# Changes to a minibinder against phosphoglycerate mutase

The target is phosphoglycerate mutase from Ligilactobacillus saerimneri.

Target sequence: MAFTVYLVRHGQTESNLKGQNQGWADTPLTLTGRRTAIETGKHLAHVAFTKAFSSDTGRAQATARLILAQNELTSLKQPIPLVYFREQYYGFFENVPYEQLWAAVLHHEGYRSLDKFLNHHDFNQTKDSFKRADPLSLAEDQYEFWSRLNRGLTYLRDHCQDGDKVLVTSHAETIGCLVQHYRPDLITKREQMPENGAVTKLVFTPNNVEVVYYNHYRTDQTY

Starting binder sequence: MSKEEYLLEAYRIYKETGDKKVFIKKAYKFLKKHYPGITEDEAAEIISKALDNSEMMFEYKLGI

Structure prediction before any mutation:
């Protein structure tokens, strides 16, 4: 049994444009974000999607709707929204500039340099650092993040059938962490996280996830 | 009782009563530990914003 997932990061949002953390907090797609989602839809217009899911954020749902609208091979018009594919939750740091989050982490962890901190902390350990730096401990640690994401992977295996072509719209950290887990060679630095509107193609089997390609967003790439 | 369990209980009380001030009062000690010079008035706005941003997480953890 195998099915294919086209995992897409949502288009640019107002928070993305402002350089602010956006986990479970939500802002609309920008005009650029909508155009990017339409372009992604055109790149995927050859795929006869049989199922569509998203995180339950507005930005992920809007991206999925725009992608599906470009596709004449499927009757699907909307995703099924699922909490499992939400972005990482940043807790106290939701809606604050990226610089403020990192400054708090560096201060709390006793590092003077972001580069040195990142050299000693993988993406999972970094989530734990967000929670430790959070005065209210609201941010997700790695266990909470993966527990939620793994329920999403199980949901797909329970609801998808052999040969299904599945659209899933989600978020940068969620997609990046998932890909890094199965293909750590593809993502070694945070700047390699997926672009807005980028497509990652996955093949799900009962016990594995194969990454066919990661972070395709240009017209000259294969989809 | 862990910080997370304490704040989940504070959220439950807030949800049942509609009284945001209960959550703010209970969360104040953690913010003060992190920022020793902060007053209750200074902290209340910060905690209120954090609560607004955290509602979905608390309800997710509580299954509601």
């Amino acid at each position: 049994m195998a099915f294919t997932v086209y995992l897409v990061r949502h288009g640019q949002t107002e928070s993305n444009l402002k350089g602010q953390n956006q986990g479970w907090a939500d802002t609309p797609l920008t005009l650029t974000g909508r155009r990017t989602a339409i372009e992604t839809g055109k790149h995927l217009a050859h795929v006869a999607f049989t199922k569509a899911f998203s995180s339950d954020t507005g930005r992920a749902q809007a991206t999925a709707r725009l992608i599906l609208a470009q596709n004449e091979l499927t009757s699907l018009k909307q995703p099924i929204p699922l909490v499992y594919f939400r972005e990482q939750y940043y807790g106290f740091f939701e809606n604050v500039p990226y610089e403020q989050l990192w400054a708090a982490v560096l201060h709390h962890e006793g590092y003077r340099s972001l580069d040195k901190f990142l050299n000693h902390h993988d993406f999972n350990q970094t989530k734990d650092s967000f929670k430790r730096a959070d005065p209210l401990s609201l941010a997700e640690d790695q266990y909470e993040f993966w527990s939620r994401l793994n329920r999403g992977l199980t949901y797909l295996r329970d609801h998808c059938q052999d040969g299904d072509k599945v659209l899933v719209t989600s978020h940068a950290e969620t997609i990046g962490c998932l890909v890094q887990h199965y293909r750590p060679d593809l993502i070694t630095k945070r700047e390699q996280m997926p672009e807005n509107g980028a497509v990652t193609k996955l093949v799900f089997t009962p016990n594995n996830v194969e990454v066919v390609y990661y972070n395709h967003y240009r017209t000259d790439q294969t989809y | 009782m862990s910080k997370e369990e304490y704040l989940l209980e504070a959220y439950r009380i807030y949800k049942e009563t509609g009284d945001k001030k209960v959550f703010i009062k209970k969360a104040y000690k953690f913010l003060k530990k992190h920022y020793p010079g902060i007053t209750e008035d200074e902290a209340a706005e910060i905690i209120s914003k954090a609560l607004d941003n955290s509602e979905m997480m608390f309800e997710y953890k509580l299954g509601i």

All structures and binding effects here are computed rather than measured, and they could be mistaken.

1. In comparison to the starting sequence, the binder carrying E4Q and D19S shows a predicted gain in affinity. In binder helix 1, E4 forms a salt bridge with target K131, whereas Q4 hydrogen bonds to target E144 and the S137 backbone. Binder K61 also loses an unfavorable approach to K131. Loop position 19 has no steady target contact either way, so Q4 is the likelier cause, though neither change is tested alone. This design becomes the parent sequence.

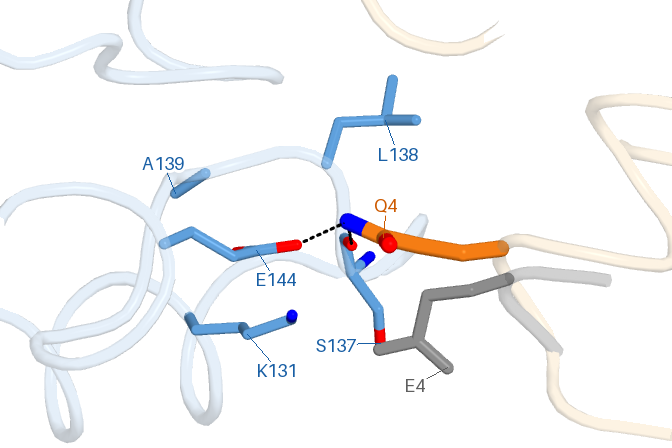
E4Q near target K131, S137 and E144, with the old side chain gray, the new one orange and target residues blue. Here and below, any dashes link polar atoms that lie close in one sampled model; a bond that most other predictions lack is treated as absent in the text.

2. What A50F produces is much weaker predicted binding. A50, in helix 3, only grazes target F92 and L136, and with phenylalanine the binder cannot be placed reliably. The ring may lack room among its neighbors in this parent sequence. The change is dropped.

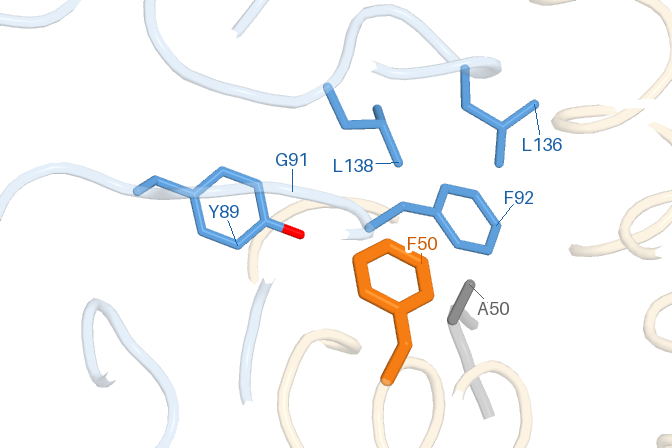
A50F with target Y89, G91, F92, L136 and L138.

3. If Y60F is made, binding is likely to be poorer. Y60, near the end of helix 3, packs against target W24, V83 and R148 and hydrogen bonds to R151. Phenylalanine retains only the R148 contact, suggesting that the hydroxyl helps seat the ring. Y60 stays.

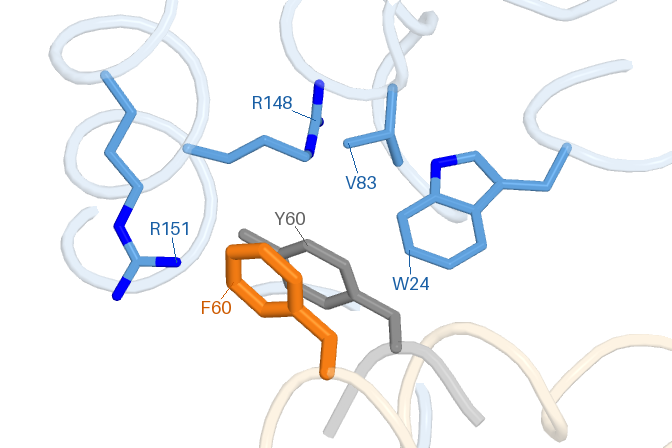
Y60F with target W24, V83, R148 and R151.

4. Compared with the parent sequence, the binder carrying S54F shows a large loss of predicted affinity. S54 in helix 3 hydrogen bonds to target Y89, while the phenylalanine design has no dependable docked structure. A bulky ring probably crowds a spot that suits a small side chain. S54 stays.

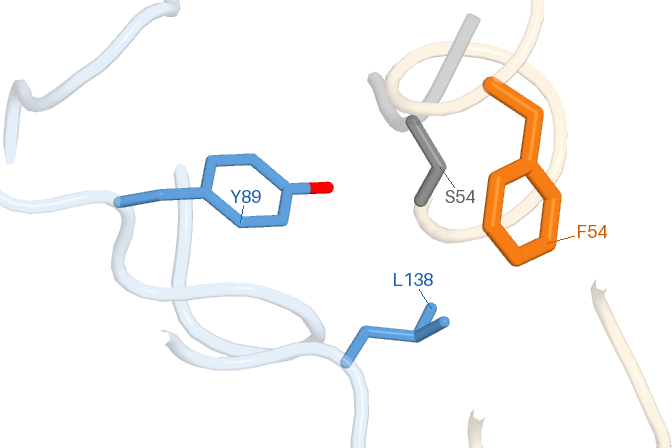
S54F laid onto the earlier design's pose, with target Y89 and L138.

5. M57Y leaves predicted binding essentially unaltered. Tyrosine lies against the same target residues as methionine, W24, Y89 and L138, so this helix 3 site seems to accept a ring. Binder Y60 loses its hydrogen bond to target R151 at no evident cost, which suggests that this bond alone does not explain design 3. The parent sequence keeps M57.

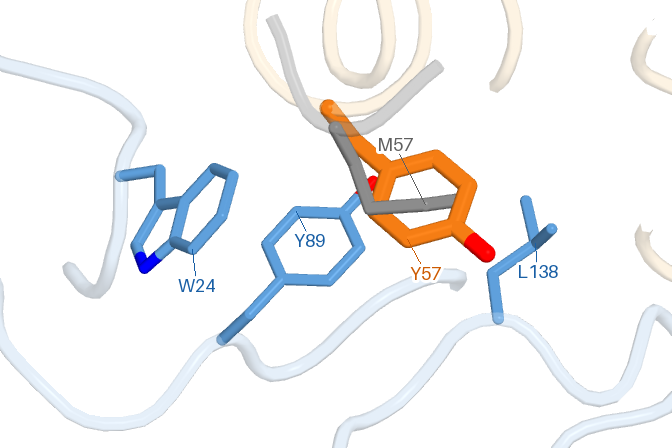
M57Y with target W24, Y89 and L138.

6. If L7W and L31M are made together, binding is expected to be poorer. In helix 1, W7 keeps leucine's packing on target L136 and adds a hydrogen bond to its backbone and contact with L138. In helix 2, M31 still meets target F92 and P135. However, binder K3 and N53 lose hydrogen bonds to target P135 and Y89, respectively. The binder may shift to fit the new side chains, but the loss cannot be assigned to either change. Both are dropped.

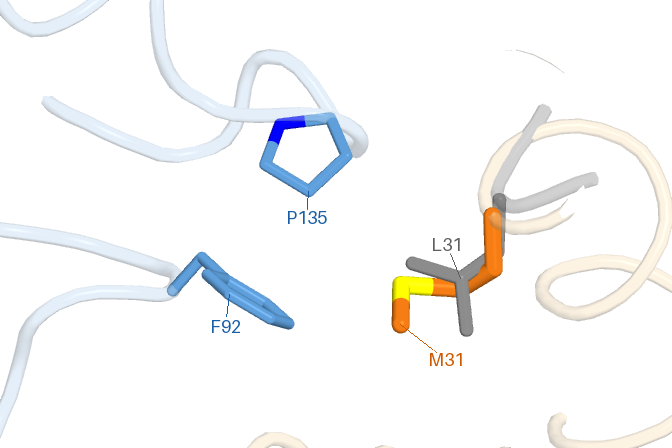
L31M with target F92 and P135.

7. Relative to the parent sequence, the binder carrying M56T shows about the same predicted affinity. M56 in helix 3 rests on target W24, while the shorter threonine only brushes W24 and R86. That packing apparently contributes little. The change is not adopted.

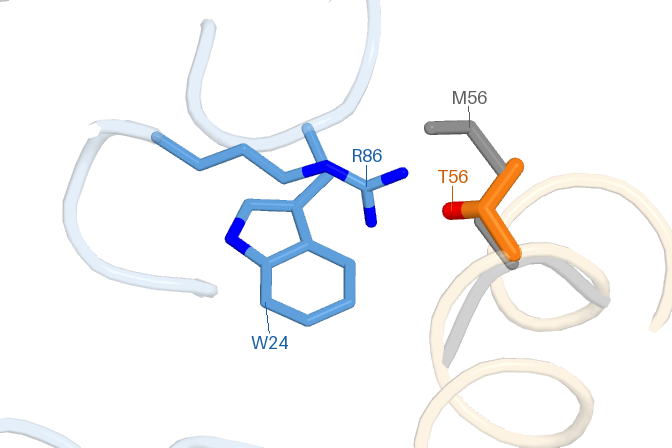
M56T with target W24 and R86.

8. What I46A produces is tighter predicted binding. Alanine at this helix 3 position still touches target F92, as isoleucine does. In addition, binder A50 now packs against F92, and binder L31 against target L136. Trimming the side chain plausibly lets the binder settle closer to this hydrophobic patch. This design becomes the parent sequence.

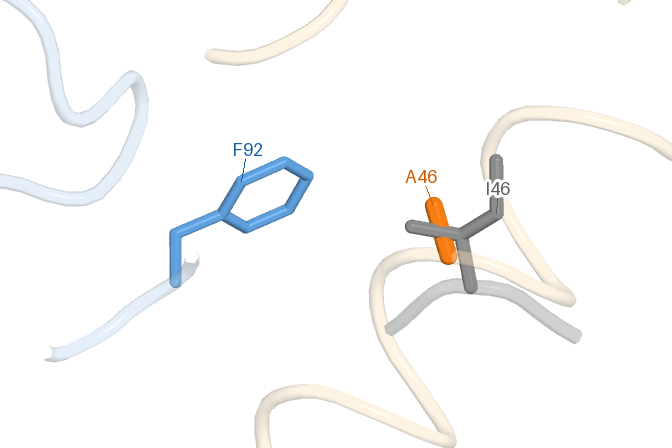
I46A with target F92.

9. If K61E is made, binding is likely to be poorer. K61, at the end of helix 3, forms a salt bridge with target E144, whereas glutamate finds no lasting partner. Reversing the charge removes an attraction and may add repulsion. K61 stays.

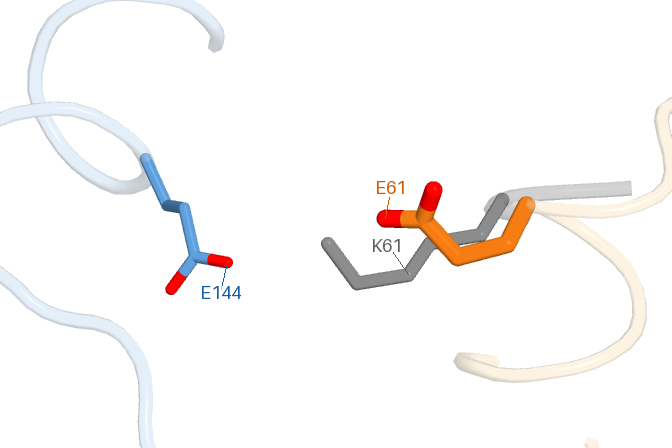
K61E with target E144.

10. In comparison to the parent sequence, the binder carrying A27W shows a steep fall in predicted affinity. A27 in helix 2 lies just within reach of target L136. Tryptophan packs against that leucine, but binder F30 and L31 both lose contact with it. The large ring seems to displace better packing than it supplies. A27 stays.

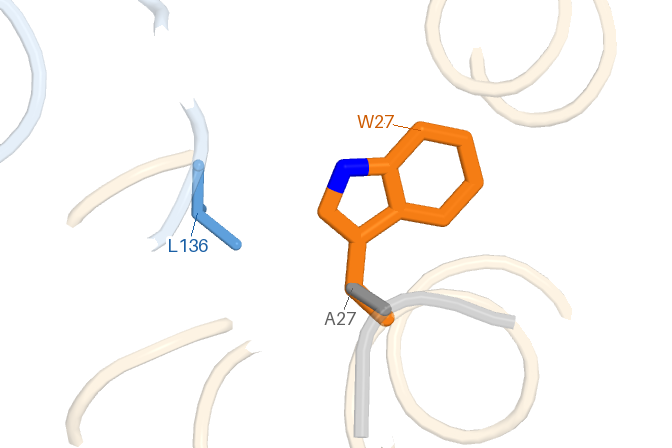
A27W with target L136.

11. L31S produces much weaker predicted binding. L31 in helix 2 sits against target F92, P135 and L136, while serine only skims the last two. A small polar side chain probably leaves this nonpolar surface poorly covered, and new packing between binder A27 and target L136 does not compensate. L31 stays.

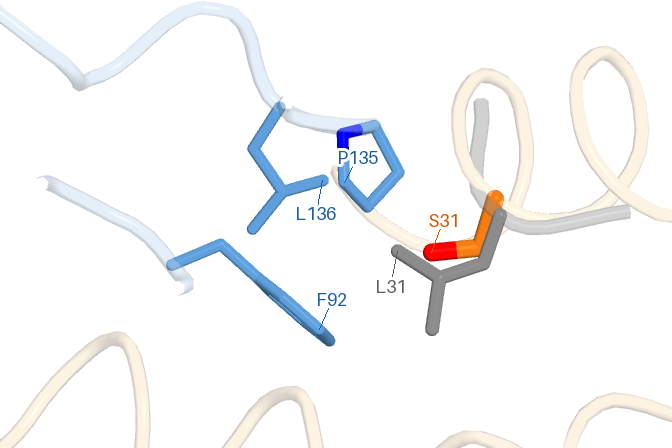
L31S with target F92, P135 and L136.

12. If M57I is made, binding is expected to be far poorer. Both side chains pack against target W24 and Y89, and binder H34 even gains contacts with target R132 and D134, so the contacts do not explain the loss. Isoleucine branches next to the backbone, unlike methionine and tyrosine, and may fit this helical site less well. M57 stays.

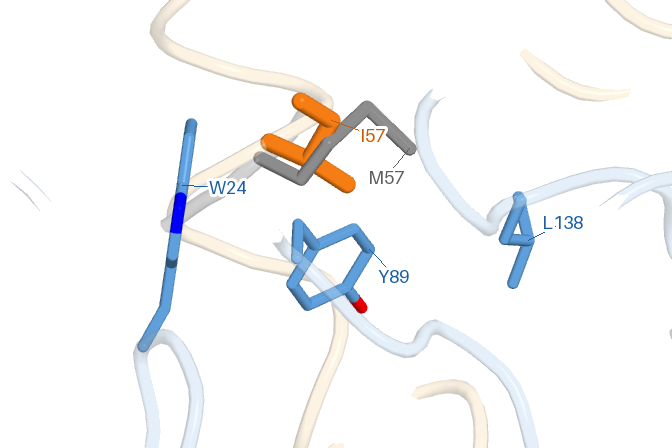
M57I with target W24, Y89 and L138.

13. Compared with the parent sequence, the binder carrying A50F shows a predicted gain in affinity. Alanine packs only against target F92, whereas phenylalanine spans G91, F92, L136 and L138. Binder Q4 and L7 also reach target L138, although the hydrogen bonds from Q4 to target E144 and from binder N53 to target Y89 disappear. This design differs from design 2 only by I46A, about one helical turn away, so the smaller residue there probably makes room for the ring. It becomes the parent sequence.

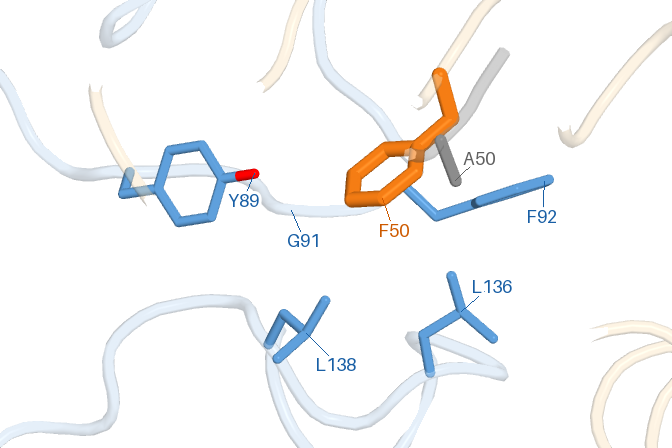
A50F with target Y89, G91, F92, L136 and L138.

14. What K3V produces is much weaker predicted binding. K3 in helix 1 lies along target L136 and S137 and hydrogen bonds to S137 and the P135 backbone. With valine, no reliable binding arrangement emerges. Its short side chain cannot hydrogen bond, so an anchor on this target loop is probably lost. K3 stays.

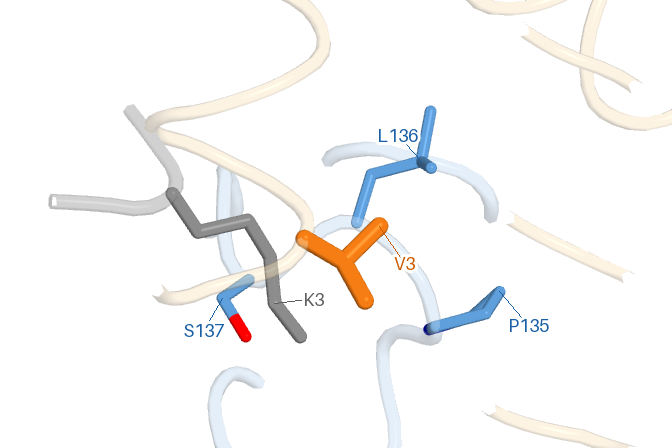
K3V laid onto the earlier design's pose, with target P135, L136 and S137.

15. If M56N is made, binding is likely to be comparable. Methionine packs against target W24 and R86. Asparagine gives up R86 but stays on W24 and hydrogen bonds to its backbone. Together with design 7, this suggests a tolerant position. The parent sequence keeps M56.

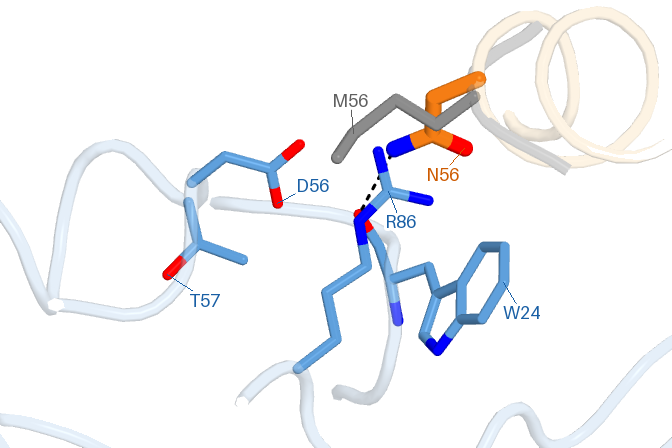
M56N with target W24, D56, T57 and R86.

16. Relative to the parent sequence, the binder carrying F50I shows a large loss of predicted affinity. Of the target residues that phenylalanine covers, isoleucine keeps F92 and loses G91, L136 and L138. Binder Q4 and L7 also lose target L138, and new contacts from binder S54 and F58 do not make up for this. The site appears to reward the reach and flat shape of a ring. F50 stays.

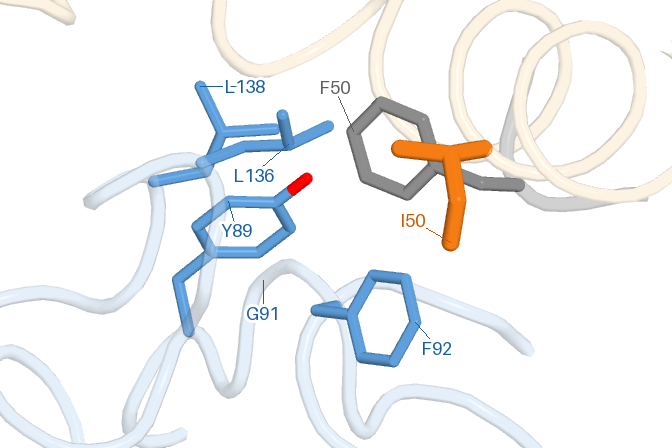
F50I with target Y89, G91, F92, L136 and L138.

17. Together, F50Y and M57L produce much weaker predicted binding. Y50 keeps the packing of phenylalanine and adds a hydrogen bond to target Y89, while L57 meets target W24, Y89 and L138 just as methionine does. These contacts do not account for the loss. Burying a hydroxyl may be costly, or leucine may fit less well, but neither change is tested alone. Both are dropped.

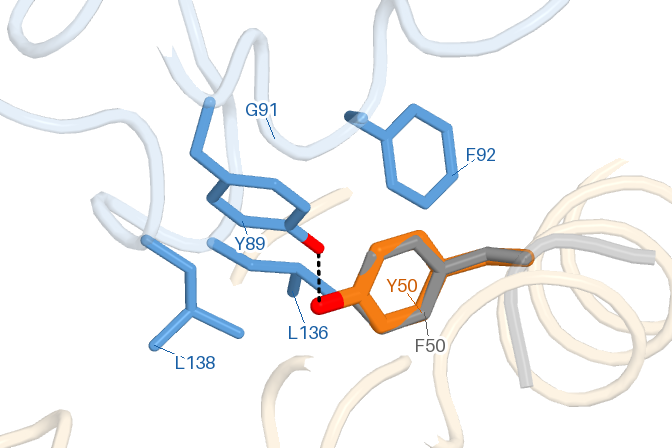
F50Y with target Y89, G91, F92, L136 and L138.

The best binder overall is design 13, which carries E4Q, D19S, I46A and A50F. It has a confidently modelled interface and is predicted to bind far better than the starting sequence.

Final binder sequence: MSKQEYLLEAYRIYKETGSKKVFIKKAYKFLKKHYPGITEDEAAEAISKFLDNSEMMFEYKLGI

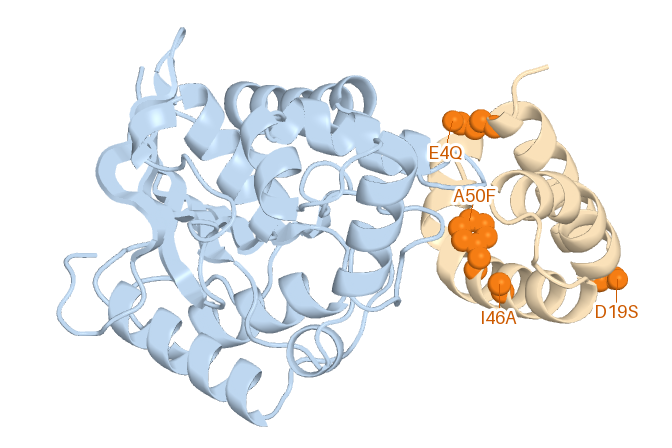
The final complex, with the target pale blue, the binder pale orange and the side chains that differ from the start as orange spheres.

The predictions favor close hydrophobic packing on the target loops bearing F92, P135, L136 and L138. On the binder, this means leucine at 31 and phenylalanine at 50, the latter paired with a small alanine at 46, with L7 and F30 alongside. Around that core, they favor K3 for hydrogen bonds to target P135 and S137, methionine or tyrosine at 57 against target W24 and Y89, Y60 against target W24, V83 and R148, and a positive K61 opposite target E144. Q4 is favored as tested, together with S19. Binder position 56 accepts methionine, threonine or asparagine.

The predictions argue against bulky rings at binder positions 27 and 54, phenylalanine at 50 while I46 remains, and isoleucine at 50 or 57. They also disfavor valine at 3, serine at 31, phenylalanine at 60, glutamate at 61, and the pairs L7W with L31M and F50Y with M57L.